The starting design is a 92-residue minibinder that lays its second and third helices against the bacterial UPF0102 protein GSUB_13070. It covers an arginine-rich helix of the target and a loop between two strands.

Target sequence: MSRERRSLGEWGERQAETYLRDKGWRILERNMRTPVGEIDLVAQAGRDLVFVEVKTRRSDAFGVPQEAVGLRKQRQILRAAQWYLLQRGKTGFQPRFDVVAITADGEIPRFEHIVDAFGA

Starting binder sequence: MTEEQREEIKALARELYPTVMEAAGGSSNRKLIDSYFVPLGSNLIIKLAEAKGLSDDEGREHMNELEDVFFAIYEADKAAAGITDEEEEAAQ

In silico complex, binder last:
């Protein structure tokens, strides 16, 4: 991954975190790495434990849709979420899987928040 | 991954496959299959990583290989059974 893409991804994750905090969510983990997968953000929204995949792209023509999360990535996220639930003793929480898609228009982020984007 | 590690993962995938498919009732529903593969496959890799002292990055590499082999077996069985992508999608 080029330095520009890593930098854009890091910016996008910071923007997503701010966006979710502004909604009153509590960020529990950032860039969580496990032996079986990775999660961009783990957050608590009331009684929901939300695992968030952040997708960031540069501005392009308006109206270009964000790509769906493929099955391979969904499995990775599910694996890491299950690991988190067991390791943190949160097996009583209902997991939810969201996508926050960000288009960078200069320094201005445009958000598309896809609630409950995938699951079991 | 070394060739020995890859062969070990192939053996694990072959052992895991009938267990997952039996639990899923022989379904071609990918979400149902995933619901059994994810916890069972992850547990195998977590135990393997602990036993061998693998880093998280190494664990994920092994996990990715397990998934690749598991679903290669599934795709071969789907093809042998004559199940089309359309039939599989309809089962979701």
């Amino acid at each position: 991954m080029s330095r520009e893409r890593r930098s854009l991804g890091e910016w996008g994750e910071r923007q997503a975190e701010t966006y979710l905090r502004d909604k009153g969510w509590r960020i529990l983990e950032r860039n969580m790495r496990t032996p079986v997968g990775e999660i961009d953000l783990v957050a608590q929204a009331g009684r929901d434990l939300v695992f968030v995949e952040v997708k960031t792209r540069r501005s392009d023509a308006f109206g270009v849709p964000q790509e769906a999360v493929g099955l391979r990535k969904q499995r990775q996220i599910l694996r890491a979420a299950q690991w988190y639930l067991l390791q943190r003793g949160k097996t009583g929480f209902q997991p939810r899987f969201d996508v926050v898609a960000i288009t960078a228009d200069g320094e201005i982020p445009r958000f598309e928040h896809i609630v409950d984007a995938f699951g079991a | 991954m070394t060739e020995e590690q890859r062969e070990e993962i192939k053996a694990l995938a072959r052992e895991l496959y009938p267990t997952v498919m039996e639990a899923a009732g022989g379904s071609s529903n990918r979400k149902l299959i995933d619901s059994y593969f994810v916890p069972l496959g992850s547990n195998l890799i977590i135990k393997l990583a602990e036993a061998k002292g693998l880093s998280d990055d190494e664990g994920r590499e092994h996990m990715n290989e397990l998934e690749d082999v598991f679903f290669a077996i599934y795709e071969a069985d789907k093809a042998a059974a004559g199940i089309t992508d359309e039939e599989e999608e309809a089962a979701q």

Binder residues Asp34, Glu67 and Asp68 form salt bridges with the target helix's Arg72, Arg75 and Arg79, while binder Val38 rests against Leu78 and Arg79 of that helix. Several other binder side chains gather around the target loop, Pro35 and Val36. All structures here are models, and the outcomes are computed from them rather than measured.

## Trial 1

What does D34S, replacing an acid with serine in the binder's second helix, do?

Result: Computed binding goes down. Binder Asp34 forms a salt bridge with target Arg75, which neutral serine cannot do. The variant has no reliable placement, so its contacts are unknown.

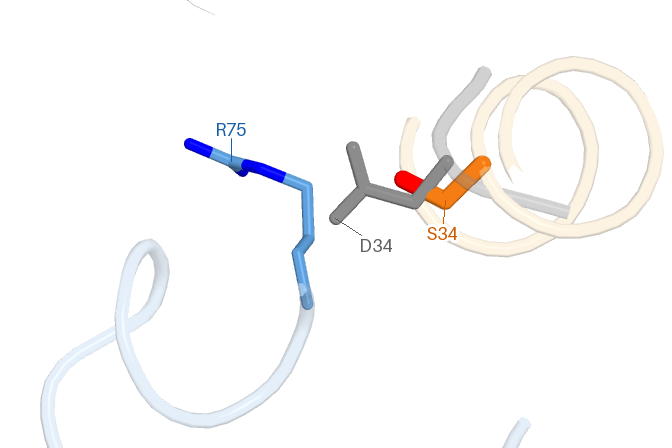
D34S beside target Arg75, with the old side chain gray, the new one orange and the target's residues blue. Dashes in these pictures mark polar contacts in a single prediction; only those that persist from model to model count as bonds in the text.

## Trial 2

How does E67M, in the third helix, fare?

Result: It is predicted to be very damaging. Binder Glu67 pairs with target Arg75 and Arg79. Methionine offers similar length without the charge, which may be why the complex cannot be modelled with confidence.

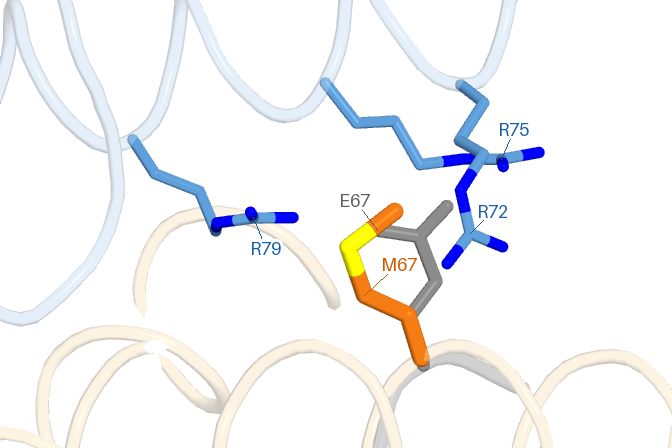
E67M, overlaid on the earlier pose, with target Arg72, Arg75 and Arg79.

## Trial 3

What follows when A49K lengthens a side chain in the second helix?

Result: The modelled interface improves, making this the best design so far. Binder Ala49 has no consistent partner, whereas lysine reaches target Pro35, probably laying its hydrocarbon stem against the ring. Binder Arg30 also gains contact with target Leu71, while binder Ile45 leaves target Val36.

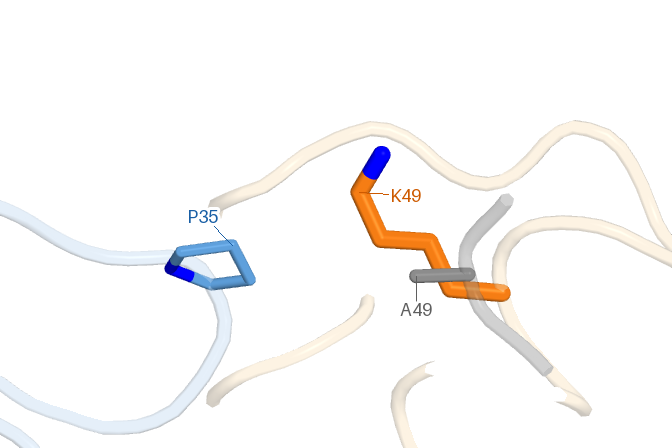
A49K beside target Pro35.

## Trial 4

How does D34S behave with A49K in place?

Result: It is predicted to be tolerated, with no clear gain, and is not kept. Serine still lies against target Arg75 without the salt bridge, and binder Ile45 regains target Val36. The value of that bridge seems to depend on the rest of the binder.

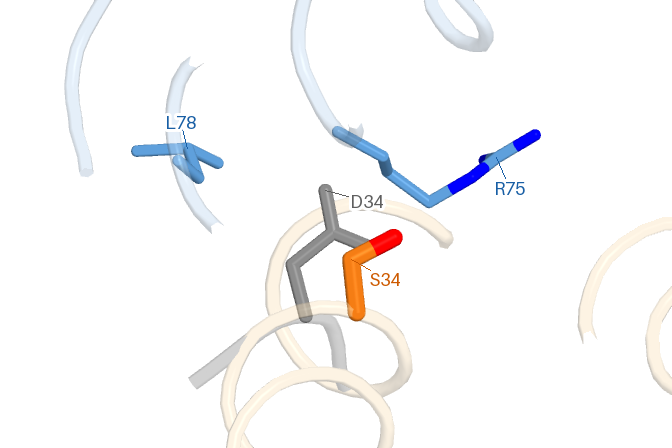
D34S with target Arg75 and Leu78.

## Trial 5

What is the effect of V38L, which enlarges a nonpolar side chain in the second helix?

Result: The variant is inferior by the score. Binder Val38 touches target Leu78 and Arg79, but leucine keeps only Arg79. Among other shifts, binder Asp34 stops packing against target Arg75. Leucine branches farther from the backbone, a shape that may fit less well here.

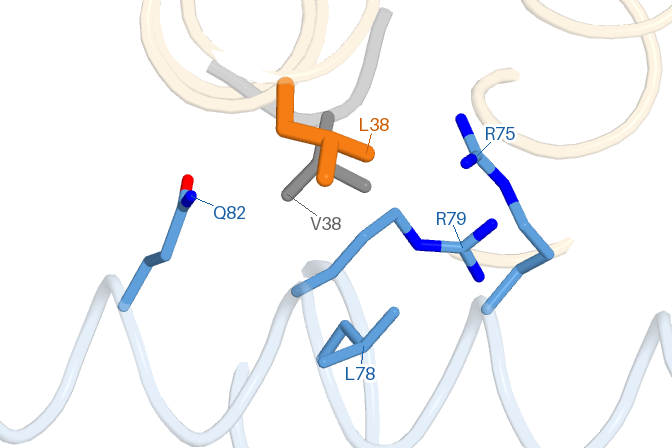
V38L with target Arg75, Leu78, Arg79 and Gln82.

## Trial 6

What about an aromatic ring at the same position, V38W?

Result: Computed binding falls sharply, and no dependable binding geometry emerges. Tryptophan is probably too large for the space valine fills beside target Leu78 and Arg79.

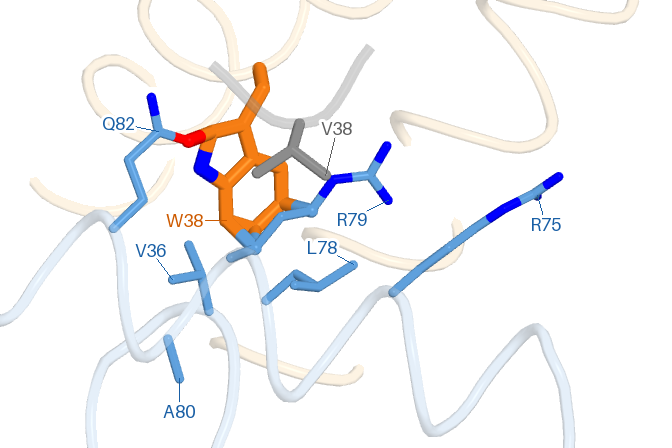
V38W amid target Val36, Arg75, Leu78, Arg79 and Gln82.

## Trial 7

What does the pair D34S/V38P do?

Result: The modelled interface deteriorates greatly, leaving the binder's position uncertain. Since D34S alone is tolerated in this design, suspicion falls on proline, which may distort the binder helix where it meets target Leu78 and Arg79.

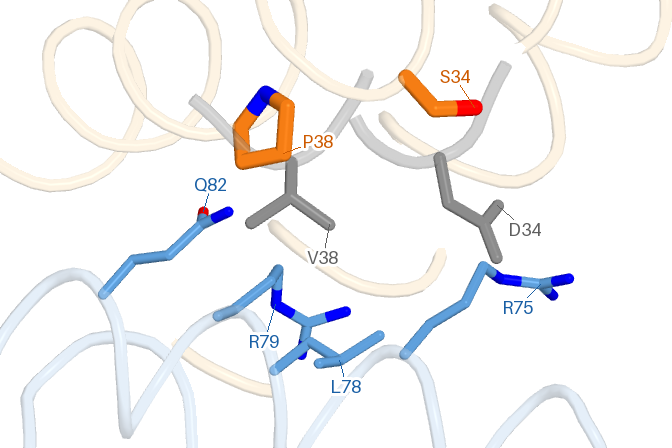
D34S/V38P with target Arg75, Leu78, Arg79 and Gln82.

## Trial 8

How does R60W, in the third helix, change things?

Result: It is far inferior by the score. Binder Arg60 lies along target Arg33 to Glu38, hydrogen-bonding to the backbone and forming a salt bridge with Glu38. Tryptophan retains much of this contact but not the bridge. Elsewhere, packing against target Pro35, Leu71 and Arg75 is reduced, although new salt bridges reach target Arg33. The rigid ring may disturb how the whole binder sits.

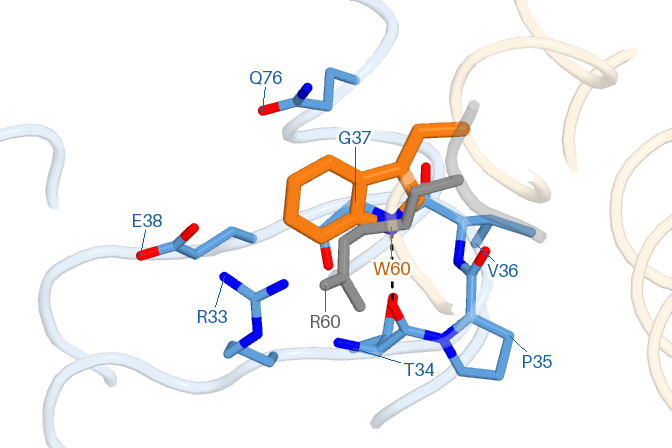
R60W with target Arg33 through Glu38, and Gln76.

## Trial 9

What comes of D34L/F71Y, one substitution in each contacting helix?

Result: Together they are predicted to be severely damaging. Binder Asp34 and Phe71 both lean on target Arg75. With a charge removed from one and a hydroxyl added to the other, the binder finds no convincing fit, and neither change can be blamed separately.

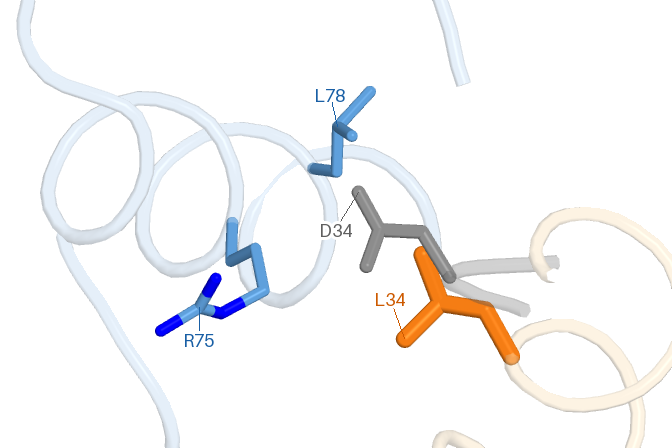
D34L with target Arg75 and Leu78.

## Trial 10

How does the third helix respond to M63Y?

Result: Computed binding drops steeply. Binder Met63 touches target Val36 and Arg79, spanning loop and helix. A stiff, broad tyrosine may not fit between them, though the variant's model is too uncertain to show this.

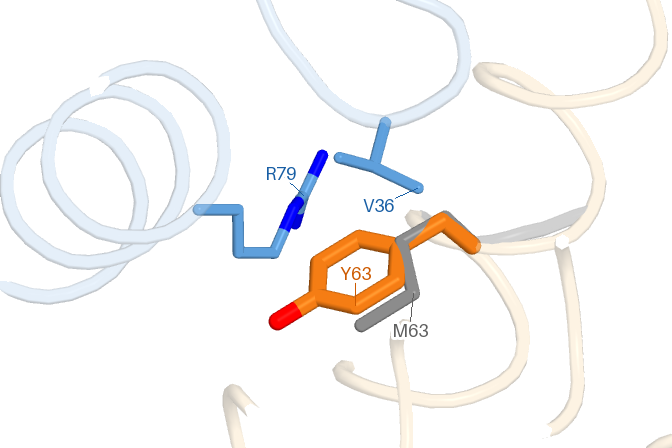
M63Y, overlaid on the earlier pose, with target Val36 and Arg79.

## Trial 11

What happens with D34W?

Result: The design is much inferior by the score, with no trustworthy arrangement on the target. Tryptophan cannot form the salt bridge to target Arg75, but serine is tolerated without it in this design, so bulk is the likelier problem.

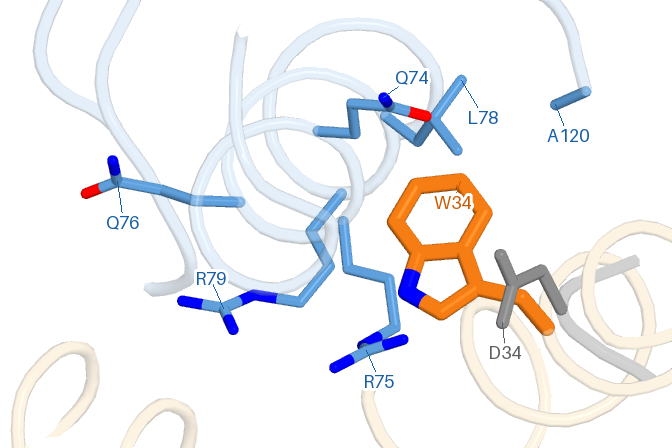
D34W, overlaid on the earlier pose, near target Arg75, Leu78 and Arg79.

## Trial 12

What does V38I/G59A, adding one carbon at each position, do?

Result: The pair is predicted to be advantageous, and both are carried forward. Binder Ile38, branched near the backbone like valine, keeps target Leu78 and Arg79. Binder Ala59 settles against target Pro35, which glycine only grazes, while binder Ile46 loses target Val36. Either substitution, or both, could supply the gain.

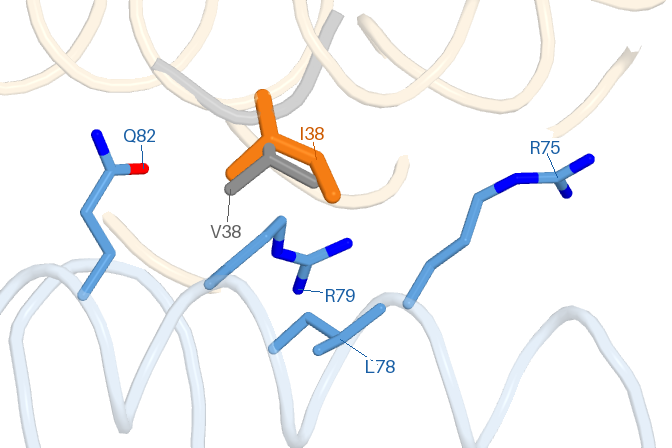
V38I with target Arg75, Leu78, Arg79 and Gln82.

## Trial 13

How does P39E, in the second helix, turn out?

Result: Computed binding goes up, and the substitution is kept. Proline and glutamate each just brush target Gln82, so the contacts do not explain it. A more regular helix, or extra negative charge near the target's arginines, might contribute.

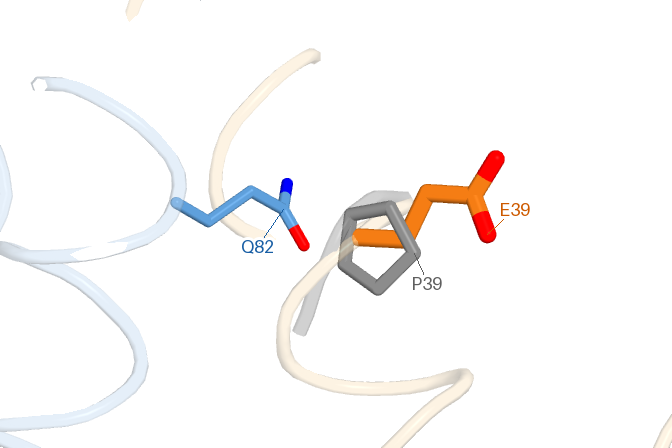
P39E beside target Gln82.

## Trial 14

What does R30Y, exchanging a positive charge for a ring, bring?

Result: The modelled interface deteriorates. Binder Arg30 sits near the like-charged target Arg75, and tyrosine replaces that apparent repulsion with a hydrogen bond. This looks favorable locally, leaving the decline unexplained.

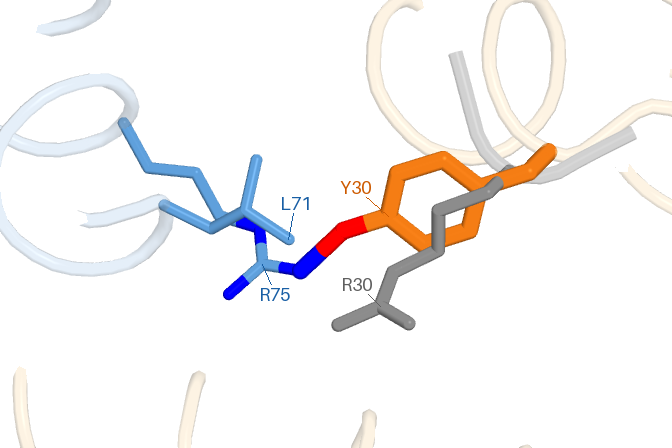
R30Y with target Leu71 and Arg75.

## Trial 15

What if E67D shortens an acid in the third helix?

Result: The variant is superior by the score and becomes the best design so far. Binder Asp67 keeps the salt bridges to target Arg75 and Arg79 while giving up packing against Arg75, suggesting that charge matters more than length. Binder Arg60 also loses its contact and salt bridge with target Glu38, so that pairing appears dispensable.

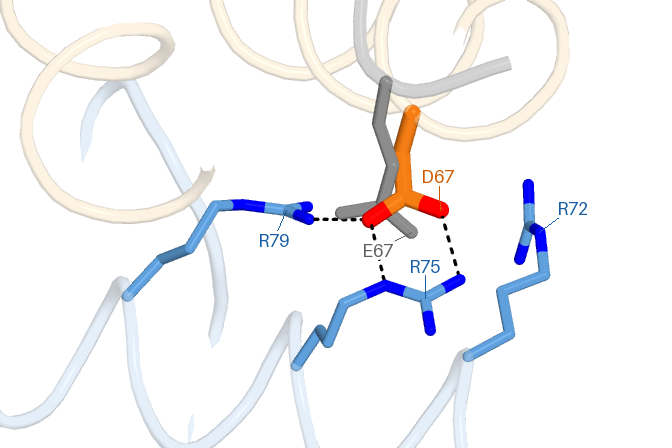
E67D with target Arg72, Arg75 and Arg79.

## Trial 16

How does E39W/D67W compare?

Result: Computed binding is far lower, and the binder cannot be placed reliably. Losing binder Asp67's bridges to target Arg75 and Arg79 is a plausible cause, echoing E67M, but the two substitutions are not tested apart.

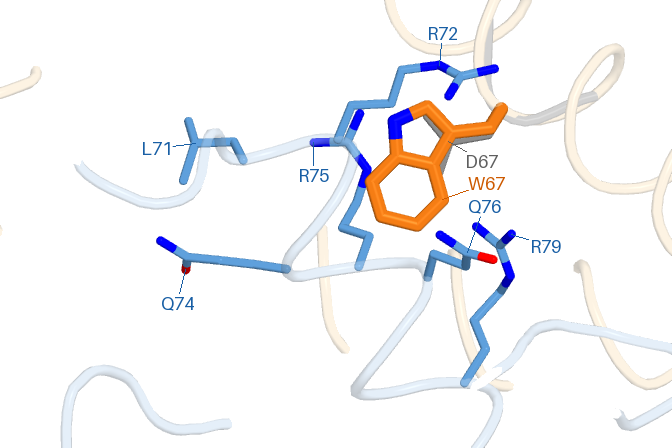
D67W, overlaid on the earlier pose, near target Arg72, Arg75 and Arg79.

## Trial 17

What is the effect of I45M in the second helix?

Result: Computed binding is essentially unchanged, so isoleucine stays. Binder Ile45 only skims target Pro35, and methionine skims both Pro35 and Val36, consistent with a peripheral position.

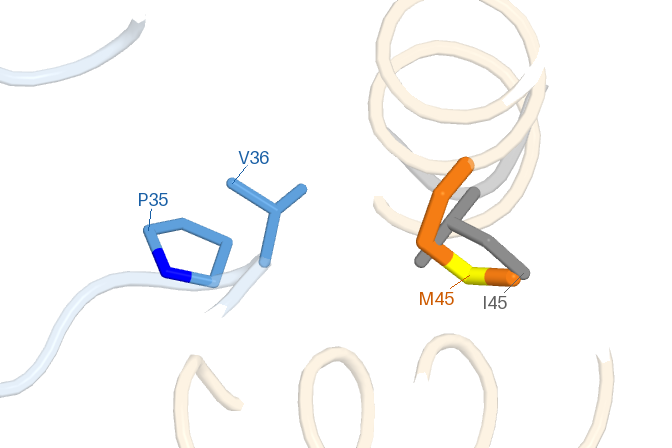
I45M with target Pro35 and Val36.

## The resulting design

The best design overall carries V38I/P39E/A49K/G59A/E67D. It is far superior to the start by the score, and its interface is predicted with confidence.

Final binder sequence: MTEEQREEIKALARELYPTVMEAAGGSSNRKLIDSYFIELGSNLIIKLKEAKGLSDDEAREHMNELDDVFFAIYEADKAAAGITDEEEEAAQ

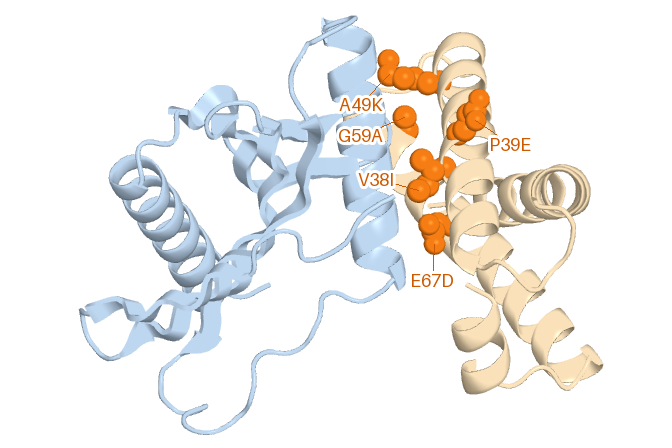
The final complex, with the target pale blue, the binder pale orange and side chains that differ from the start as orange spheres.

What does this target want from a binder?

Against the target helix, the predictions favor acids and closely fitted nonpolar groups. Binder position 67 does best with aspartate, pairing with target Arg75 and Arg79, flanked by binder Asp34 and Asp68. Binder position 38 suits valine or isoleucine against target Leu78 and Arg79, and its neighbor at 39 does better as glutamate than proline.

At the target loop, the models favor surrounding Pro35, using binder Lys49 and possibly Ala59, which is tested only alongside Ile38. Flexible binder side chains complete the fit: Arg60 follows the target backbone, and Met63 links loop to helix.

The predictions argue against removing the charge at binder position 67, placing bulky aromatic rings at 34, 38, 60 or 63, using leucine or probably proline at 38, and exchanging binder Arg30 for tyrosine.